User: The target is COP9 signalosome subunit 8, with this sequence: MPVAVMAESAFSFKKLLDQCENQELEAPGGIATPPVYGQLLALYLLHNDMNNARYLWKRIPPAIKSAHSELGGIWSVGQRIWQRDFPGIYTTISAHQWSEAVQPIMEALRGSVSSWLIKLDLFSKCCDVDVSQ

The starting design is a 63-residue minibinder: MSQFEKDKIEKVLKYLRKILRVLNEIKEAIRKGESKSVVEKKIEIIERLIQMIKIVLNASPGL

Predicted complex (target, then binder):
Amino acid sequence: MPVAVMAESAFSFKKLLDQCENQELEAPGGIATPPVYGQLLALYLLHNDMNNARYLWKRIPPAIKSAHSELGGIWSVGQRIWQRDFPGIYTTISAHQWSEAVQPIMEALRGSVSSWLIKLDLFSKCCDVDVSQ
Amino acid sequence: MSQFEKDKIEKVLKYLRKILRVLNEIKEAIRKGESKSVVEKKIEIIERLIQMIKIVLNASPGL
Repeated sequence: MPVAVMAESAFSFKKLLDQCENQELEAPGGIATPPVYGQLLALYLLHNDMNNARYLWKRIPPAIKSAHSELGGIWSVGQRIWQRDFPGIYTTISAHQWSEAVQPIMEALRGSVSSWLIKLDLFSKCCDVDVSQ
Repeated sequence: MSQFEKDKIEKVLKYLRKILRVLNEIKEAIRKGESKSVVEKKIEIIERLIQMIKIVLNASPGL
């Protein structure tokens, strides 16, 4: 992944987050589309905004959650972030096939976790055994 | 006050500031003679922001 693309993607993700928040506010009947919810949820995780991630999870209608399993997949990544299971975050992201809307956000999140795992290994060696990519 | 409660208050304040901005937009829309539909859509946005505040205020610590 090119460094220039990652730097521009970080700026683009802030803009995308603002766009998705506005799309939710303007949504007919107050219910956004599954791609908007998926992008919002993943973007909150990317920015380590766990409070907004759980507020969003509480407001997504149960029918949408049950009909669109990707949302549960994104949430499971968030649960591992909450648990500080850094290797589990990496493997969970890598094992799932994400939609076109969510994939770039999850790739960015995975890159951040990989950097964390490398730094943690250098400091403590307690994550050395089976961190595979 | 816990960090969770501080974050909650900050989020509520952010939504309240957005409500005030949209309220000012409604005042300007009425002054400019904008259509009833434009004003009604902005009122709906305020109602959604209030519902989001309710979710934040009712949130417990933890996932």

How does it sit on the target?

Model: All structures and binding outcomes here are computed, not measured. The binder's second helix lies across target Leu25, Tyr55, Lys58 and Arg59 and reaches the loop from Ala27 to Gly30. Its first helix touches target Asn52, and its tail meets target Arg54, Trp75, Gln79 and Trp82.

User: Binder Arg48 hydrogen-bonds to the backbone of target Leu25 and Ala27, and binder Leu49 rests on that leucine. Does mutating Arg48 to Gly and Leu49 to Glu tighten binding?

Model: No, predicted binding is far weaker, and no reliable pose emerges. Losing the hydrogen bonds, putting a charge against leucine, or both could be responsible.

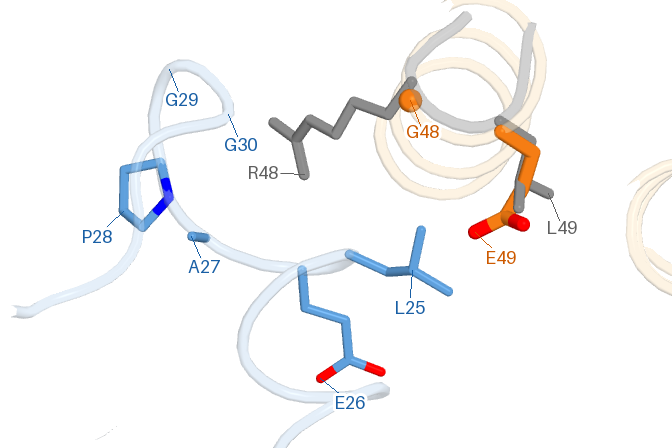
Arg48 to Gly and Leu49 to Glu, overlaid on the earlier pose by target Leu25 to Gly30, with old side chains gray, new ones orange and target residues blue. In every panel, a dashed line is a polar contact in that particular model; the text goes by what most predictions agree on, which may be fewer bonds.

User: Binder Val22 has no lasting target contact. Is Val22 to Thr beneficial, detrimental or neutral?

Model: Neutral, by prediction. Threonine is similar in size and also stays off the target, so the starting design remains the current lead.

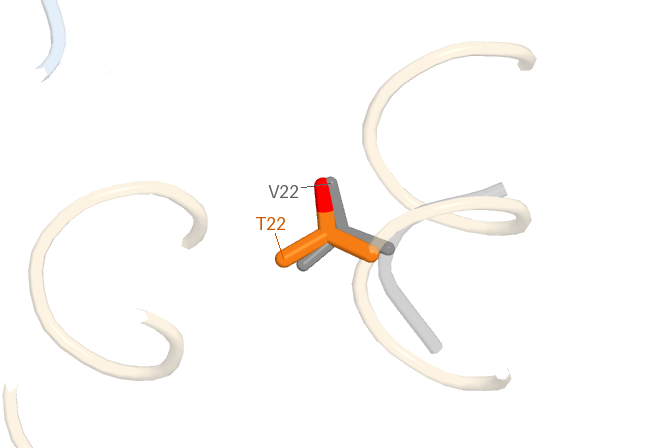
Val22 to Thr, with no target residue near enough to draw.

User: Binder Arg48 also lies against target Leu25 and Gly30. True or false: Arg48 to Asn costs binding.

Model: False; predicted binding rises greatly, and this becomes the current lead. Asn48 hydrogen-bonds to the backbone of target Leu25, Ala27 and Gly30. Binder Glu44 gains a bond to the target Gly29 backbone, and binder Ile45 meets target Glu26. A short amide can both donate and accept hydrogen bonds, and probably lets the helix settle closer to the loop.

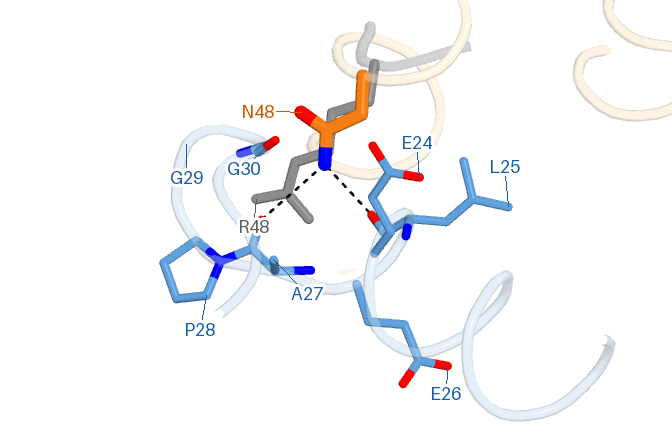
Arg48 to Asn beside target Glu24 to Gly30.

User: Binder Glu44 has that bond to target Gly29, and binder Val56 sits on target Tyr55. Do Glu44 to Tyr and Val56 to Trp strengthen or weaken the complex?

Model: They weaken it in the model. Tyr44 bonds to the backbone of target Ala27, Gly29 and Gly30, and Trp56 touches target Asn51, Asn52 and Tyr55. However, binder Lys11 trades its bond to target Asn52 for a salt bridge with target Asp49, whose like charge now lies near binder Asp7. The added bulk may displace the first helix.

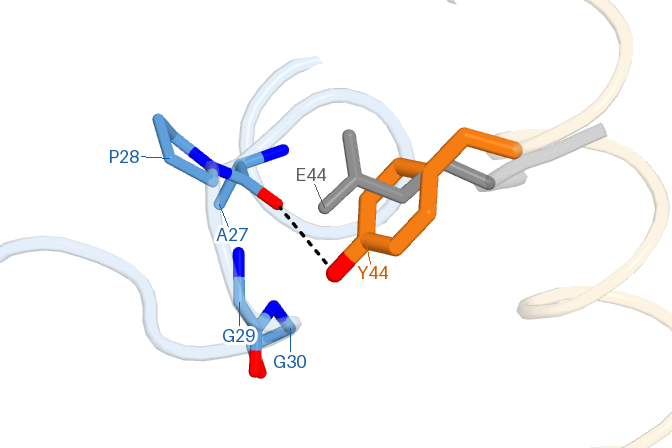
Glu44 to Tyr beside target Ala27 to Gly30.

User: Binder Ile55 contacts target Tyr55, Lys58 and Arg59, and binder Ala59 touches that tyrosine too. Is binding tighter with Ile55 to Ala and Ala59 to Gly?

Model: No, it is predicted to be much looser, without a dependable pose. Both mutations remove nonpolar surface, likely leaving the target's ring poorly covered.

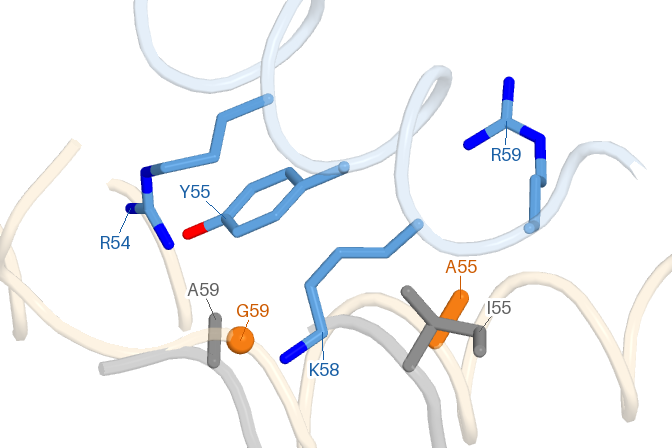
Ile55 to Ala and Ala59 to Gly near target Arg54, Tyr55, Lys58 and Arg59.

User: Binder Met52 lies on target Glu24, Leu25 and Arg59, and binder Val56 on target Tyr55. Which label fits Met52 to Glu with Val56 to Met?

Model: Strongly detrimental in the prediction, with no convincing placement. Glutamate would bring a negative charge against target Leu25 and Glu24, though the longer residue at binder position 56 may also matter.

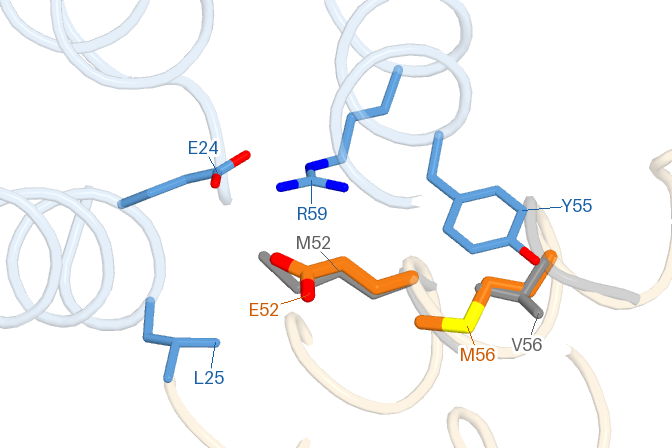
Met52 to Glu and Val56 to Met, overlaid on the earlier pose by target Glu24, Leu25, Tyr55 and Arg59.

User: Binder Leu49 covers target Leu25, and binder Ala59 meets target Tyr55. True or false: Leu49 to Ile with Ala59 to Gly loses binding.

Model: True, a large predicted loss. Ile49 only grazes target Leu25, Gly59 only brushes target Lys58, and binder Asp7 loses a hydrogen bond to target Asn51. Earlier branching and a missing methyl group plausibly loosen the fit.

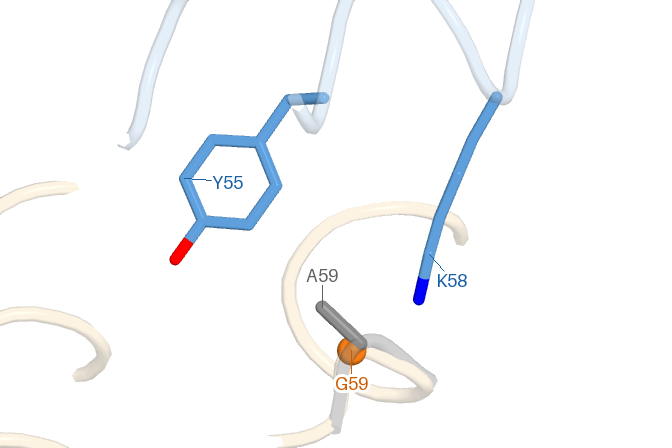
Ala59 to Gly near target Tyr55 and Lys58.

User: Binder Tyr15 skims target Arg59, and binder Ile45 rests on target Leu25 and Glu26. What do Tyr15 to Trp and Ile45 to Val do to the complex?

Model: They weaken it considerably, as modelled. Both new residues keep the same partners, while binder Ile55 leaves target Tyr55 and binder Leu63 meets target Arg54. These shifts do not clearly explain so large a drop.

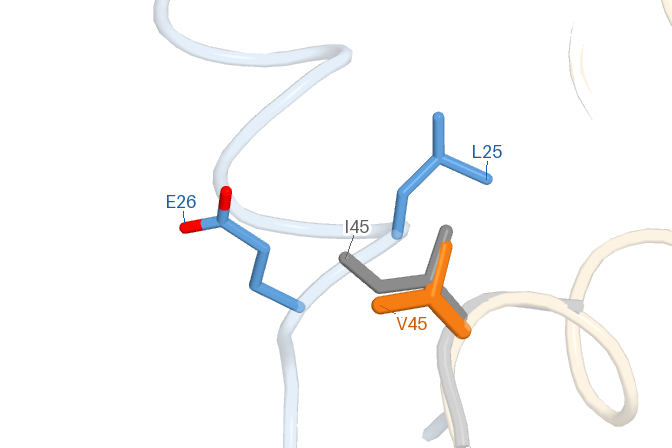
Ile45 to Val beside target Leu25 and Glu26.

User: Binder Val56 touches target Tyr55, while binder Asn58 has no regular partner. Do Val56 to Leu and Asn58 to Leu give tighter binding?

Model: No, far weaker binding is expected. Leu56 still meets target Tyr55 and Leu58 stays clear, but binder Ile55 loses that ring, and binder Ser60 and Gly62 lose their backbone bonds to target Arg54. One leucine or both may shift the helix end and tail.

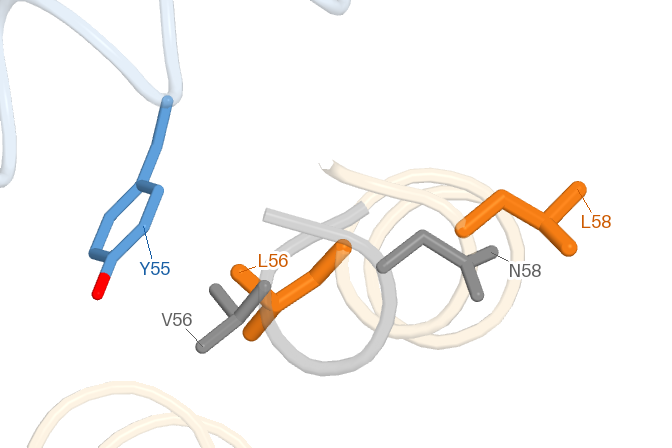
Val56 to Leu and Asn58 to Leu with target Tyr55.

User: Binder Leu57 makes no consistent target contact, and the backbone of binder Ser60 bonds to target Arg54. How would you label Leu57 to Ile with Ser60 to Pro?

Model: Beneficial in the prediction, so both enter the current lead. Ile57 stays off the target. Pro60 keeps the backbone bond and, along with binder Ala59, now leans on target Lys58. Proline may stiffen the tail in a useful shape, although neither mutation is tested alone.

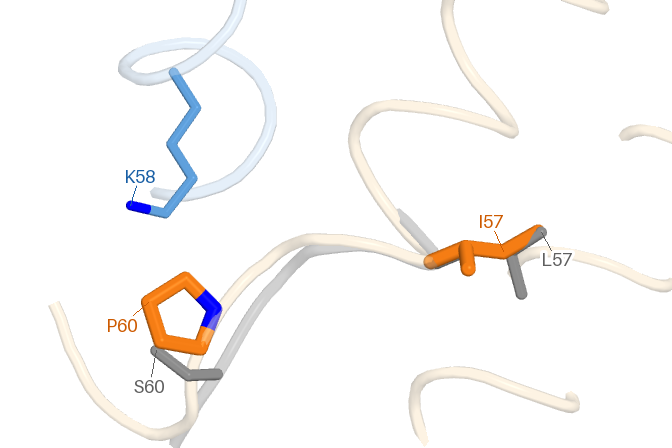
Ser60 to Pro and Leu57 to Ile with target Lys58.

User: Binder Tyr15 brushes target Arg59, and binder Glu44 bonds to target Gly29. True or false: Tyr15 to Ala with Glu44 to Asp costs binding.

Model: True, predicted binding falls steeply. Neither new residue holds a target contact, and binder Pro60 leaves target Lys58. Aspartate may be too short to reach the loop, and the tyrosine may have supported the binder's fold.

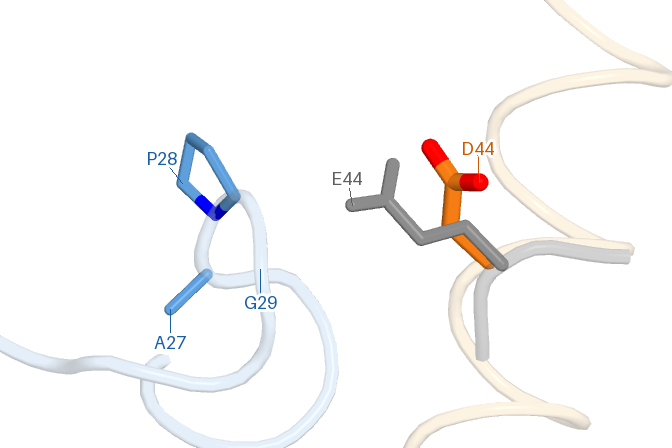
Glu44 to Asp near target Ala27, Pro28 and Gly29.

User: Binder Asn48 bonds to the backbone of target Leu25, Ala27 and Gly30, and binder Ile55 contacts target Tyr55 and Arg59. Do Asn48 to Tyr and Ile55 to Trp strengthen or weaken the complex?

Model: The modelled complex is much weaker and has no trustworthy pose. Two large rings probably crowd closely fitted sites.

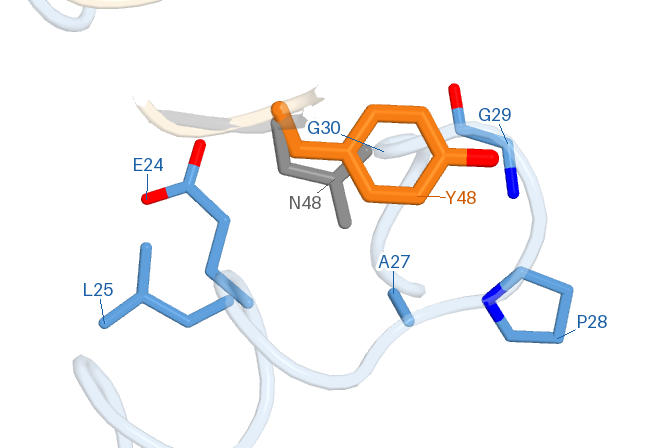
Asn48 to Tyr, overlaid on the earlier pose by target Glu24, Leu25 and Ala27 to Gly30.

User: Binder Glu44 and Val56 still meet target Gly29 and Tyr55, respectively. Do Glu44 to Tyr and Val56 to Trp tighten binding on the current lead?

Model: No, predicted binding is far weaker, and this time the pose is uncertain. The lead now carries Ile57 and Pro60, which may leave less freedom to accommodate bulk.

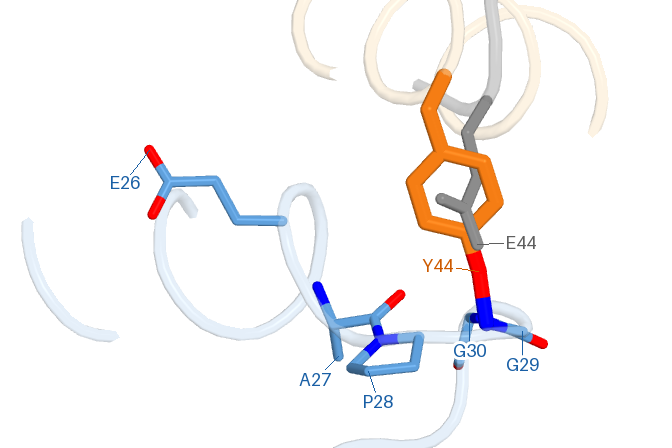
Glu44 to Tyr near target Glu26 to Gly30.

User: Binder Asn48 holds the target backbone at Leu25, Ala27 and Gly30. Which label fits Asn48 to Met alone?

Model: Severely detrimental, by prediction, with no settled pose. Methionine cannot replace the amide's hydrogen bonds, which suggests that this site needs a polar partner.

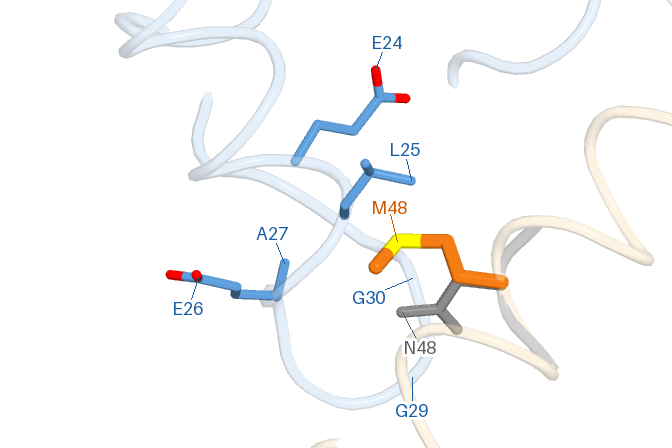
Asn48 to Met, overlaid on the earlier pose by target Glu24 to Ala27, Gly29 and Gly30.

User: Take binder Glu44 at target Gly29 and binder Val56 on target Tyr55 again. True or false: Glu44 to Asn with Val56 to Arg costs binding.

Model: True, the computed loss is large and no credible pose appears. Asparagine may fall short of the loop, while arginine puts a long, charged chain where compact valine fitted.

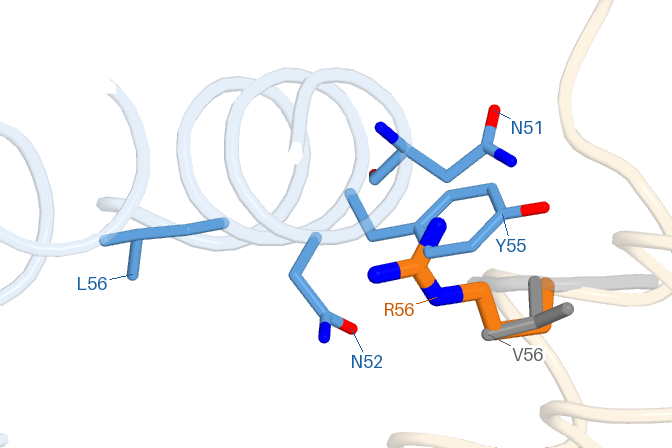
Val56 to Arg, overlaid on the earlier pose by target Asn51, Asn52, Tyr55 and Leu56.

User: Binder Asp7 hydrogen-bonds to target Asn51, and binder Asn48 to the backbone around the target loop. Do Asp7 to Lys and Asn48 to His strengthen or weaken the complex?

Model: They are predicted to weaken it. Lys7 hardly reaches target Asn51. His48 bonds to the backbone of target Leu25 and Gly30 but misses Ala27, and binder Pro60 leaves target Lys58. Histidine seems a partial substitute for the amide, though the lysine may share the blame.

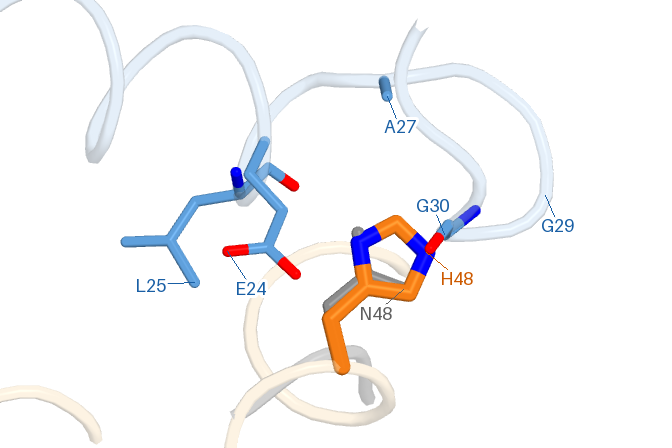
Asn48 to His beside target Glu24, Leu25, Ala27, Gly29 and Gly30.

User: Binder Phe4 and Pro61 each just graze target Arg54. Is binding tighter with Phe4 to Asp and Pro61 to Ala?

Model: Yes, it is predicted to be tighter, and this becomes the current lead. Asp4 forms a salt bridge with target Arg54, which Ala61 still only grazes. Binder Asp7 now also presses on target Asn51 and binder Leu63 on target Met50, while binder Ala59 and Pro60 leave target Lys58. The charge pairing is a plausible cause, but the alanine could contribute.

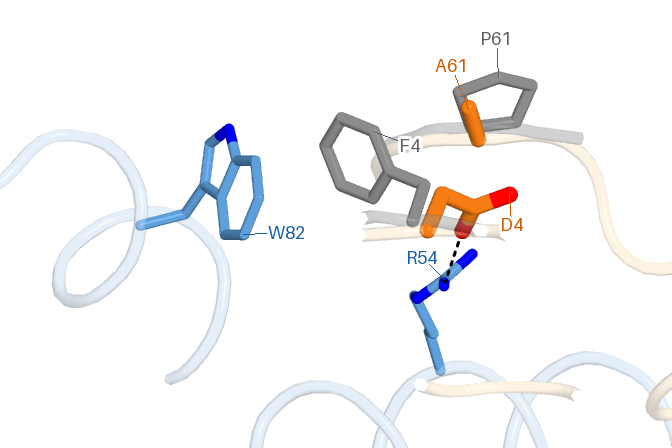
Phe4 to Asp and Pro61 to Ala near target Arg54 and Trp82.

User: Binder Glu10 has no persistent target contact. Is Glu10 to Ala beneficial, detrimental or neutral?

Model: Neutral in the model, so it is not kept. Alanine also stays off the target, and binder Leu63 loses target Met50 with little apparent consequence.

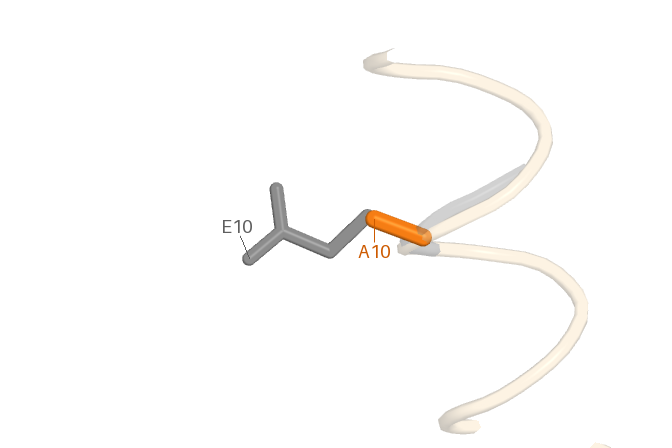
Glu10 to Ala, with no target residue close enough to show.

User: Which design comes out best overall?

Model: The one carrying Phe4 to Asp, Arg48 to Asn, Leu57 to Ile, Ser60 to Pro and Pro61 to Ala. It is predicted to bind far better than the start, with a confidently modelled interface.

Its sequence is: MSQDEKDKIEKVLKYLRKILRVLNEIKEAIRKGESKSVVEKKIEIIENLIQMIKIVINAPAGL

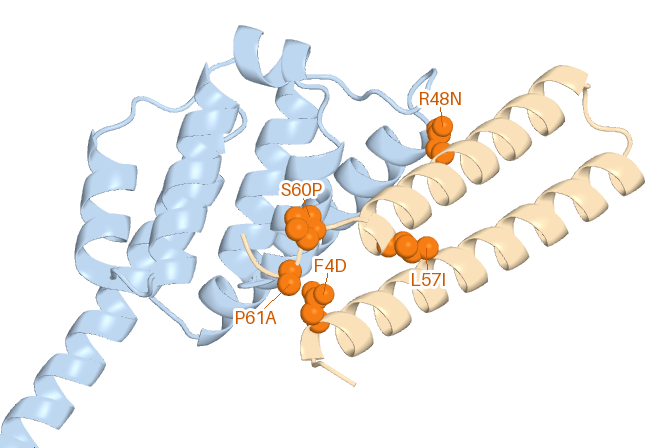
The whole final complex, with the target pale blue, the binder pale orange and side chains that differ from the start as orange spheres.

User: What does this target want from a binder?

Model: The predictions most clearly favor a short polar amide, binder Asn48, against the backbone at target Leu25 and Ala27, with binder Glu44 long enough to reach target Gly29. They favor closely fitted nonpolar side chains in the middle: binder Ile45, Leu49 and Met52 around target Leu25, binder Val56 and Ala59 on target Tyr55, and binder Ile55 along target Lys58 and Arg59.

At the edge, they favor polar partners: binder Asp4 for target Arg54, Asp7 for target Asn51 and Lys11 for target Asn52. In the tail, the backbone of binder Pro60 bonds to target Arg54, and binder Leu63 rests on target Trp75, Gln79 and Trp82.

They argue against methionine at binder position 48, anything larger than valine at 56, shorter residues at 44, and charging or trimming the nonpolar patch. Apart from the methionine, those warnings come from paired mutations, so each position's share is uncertain.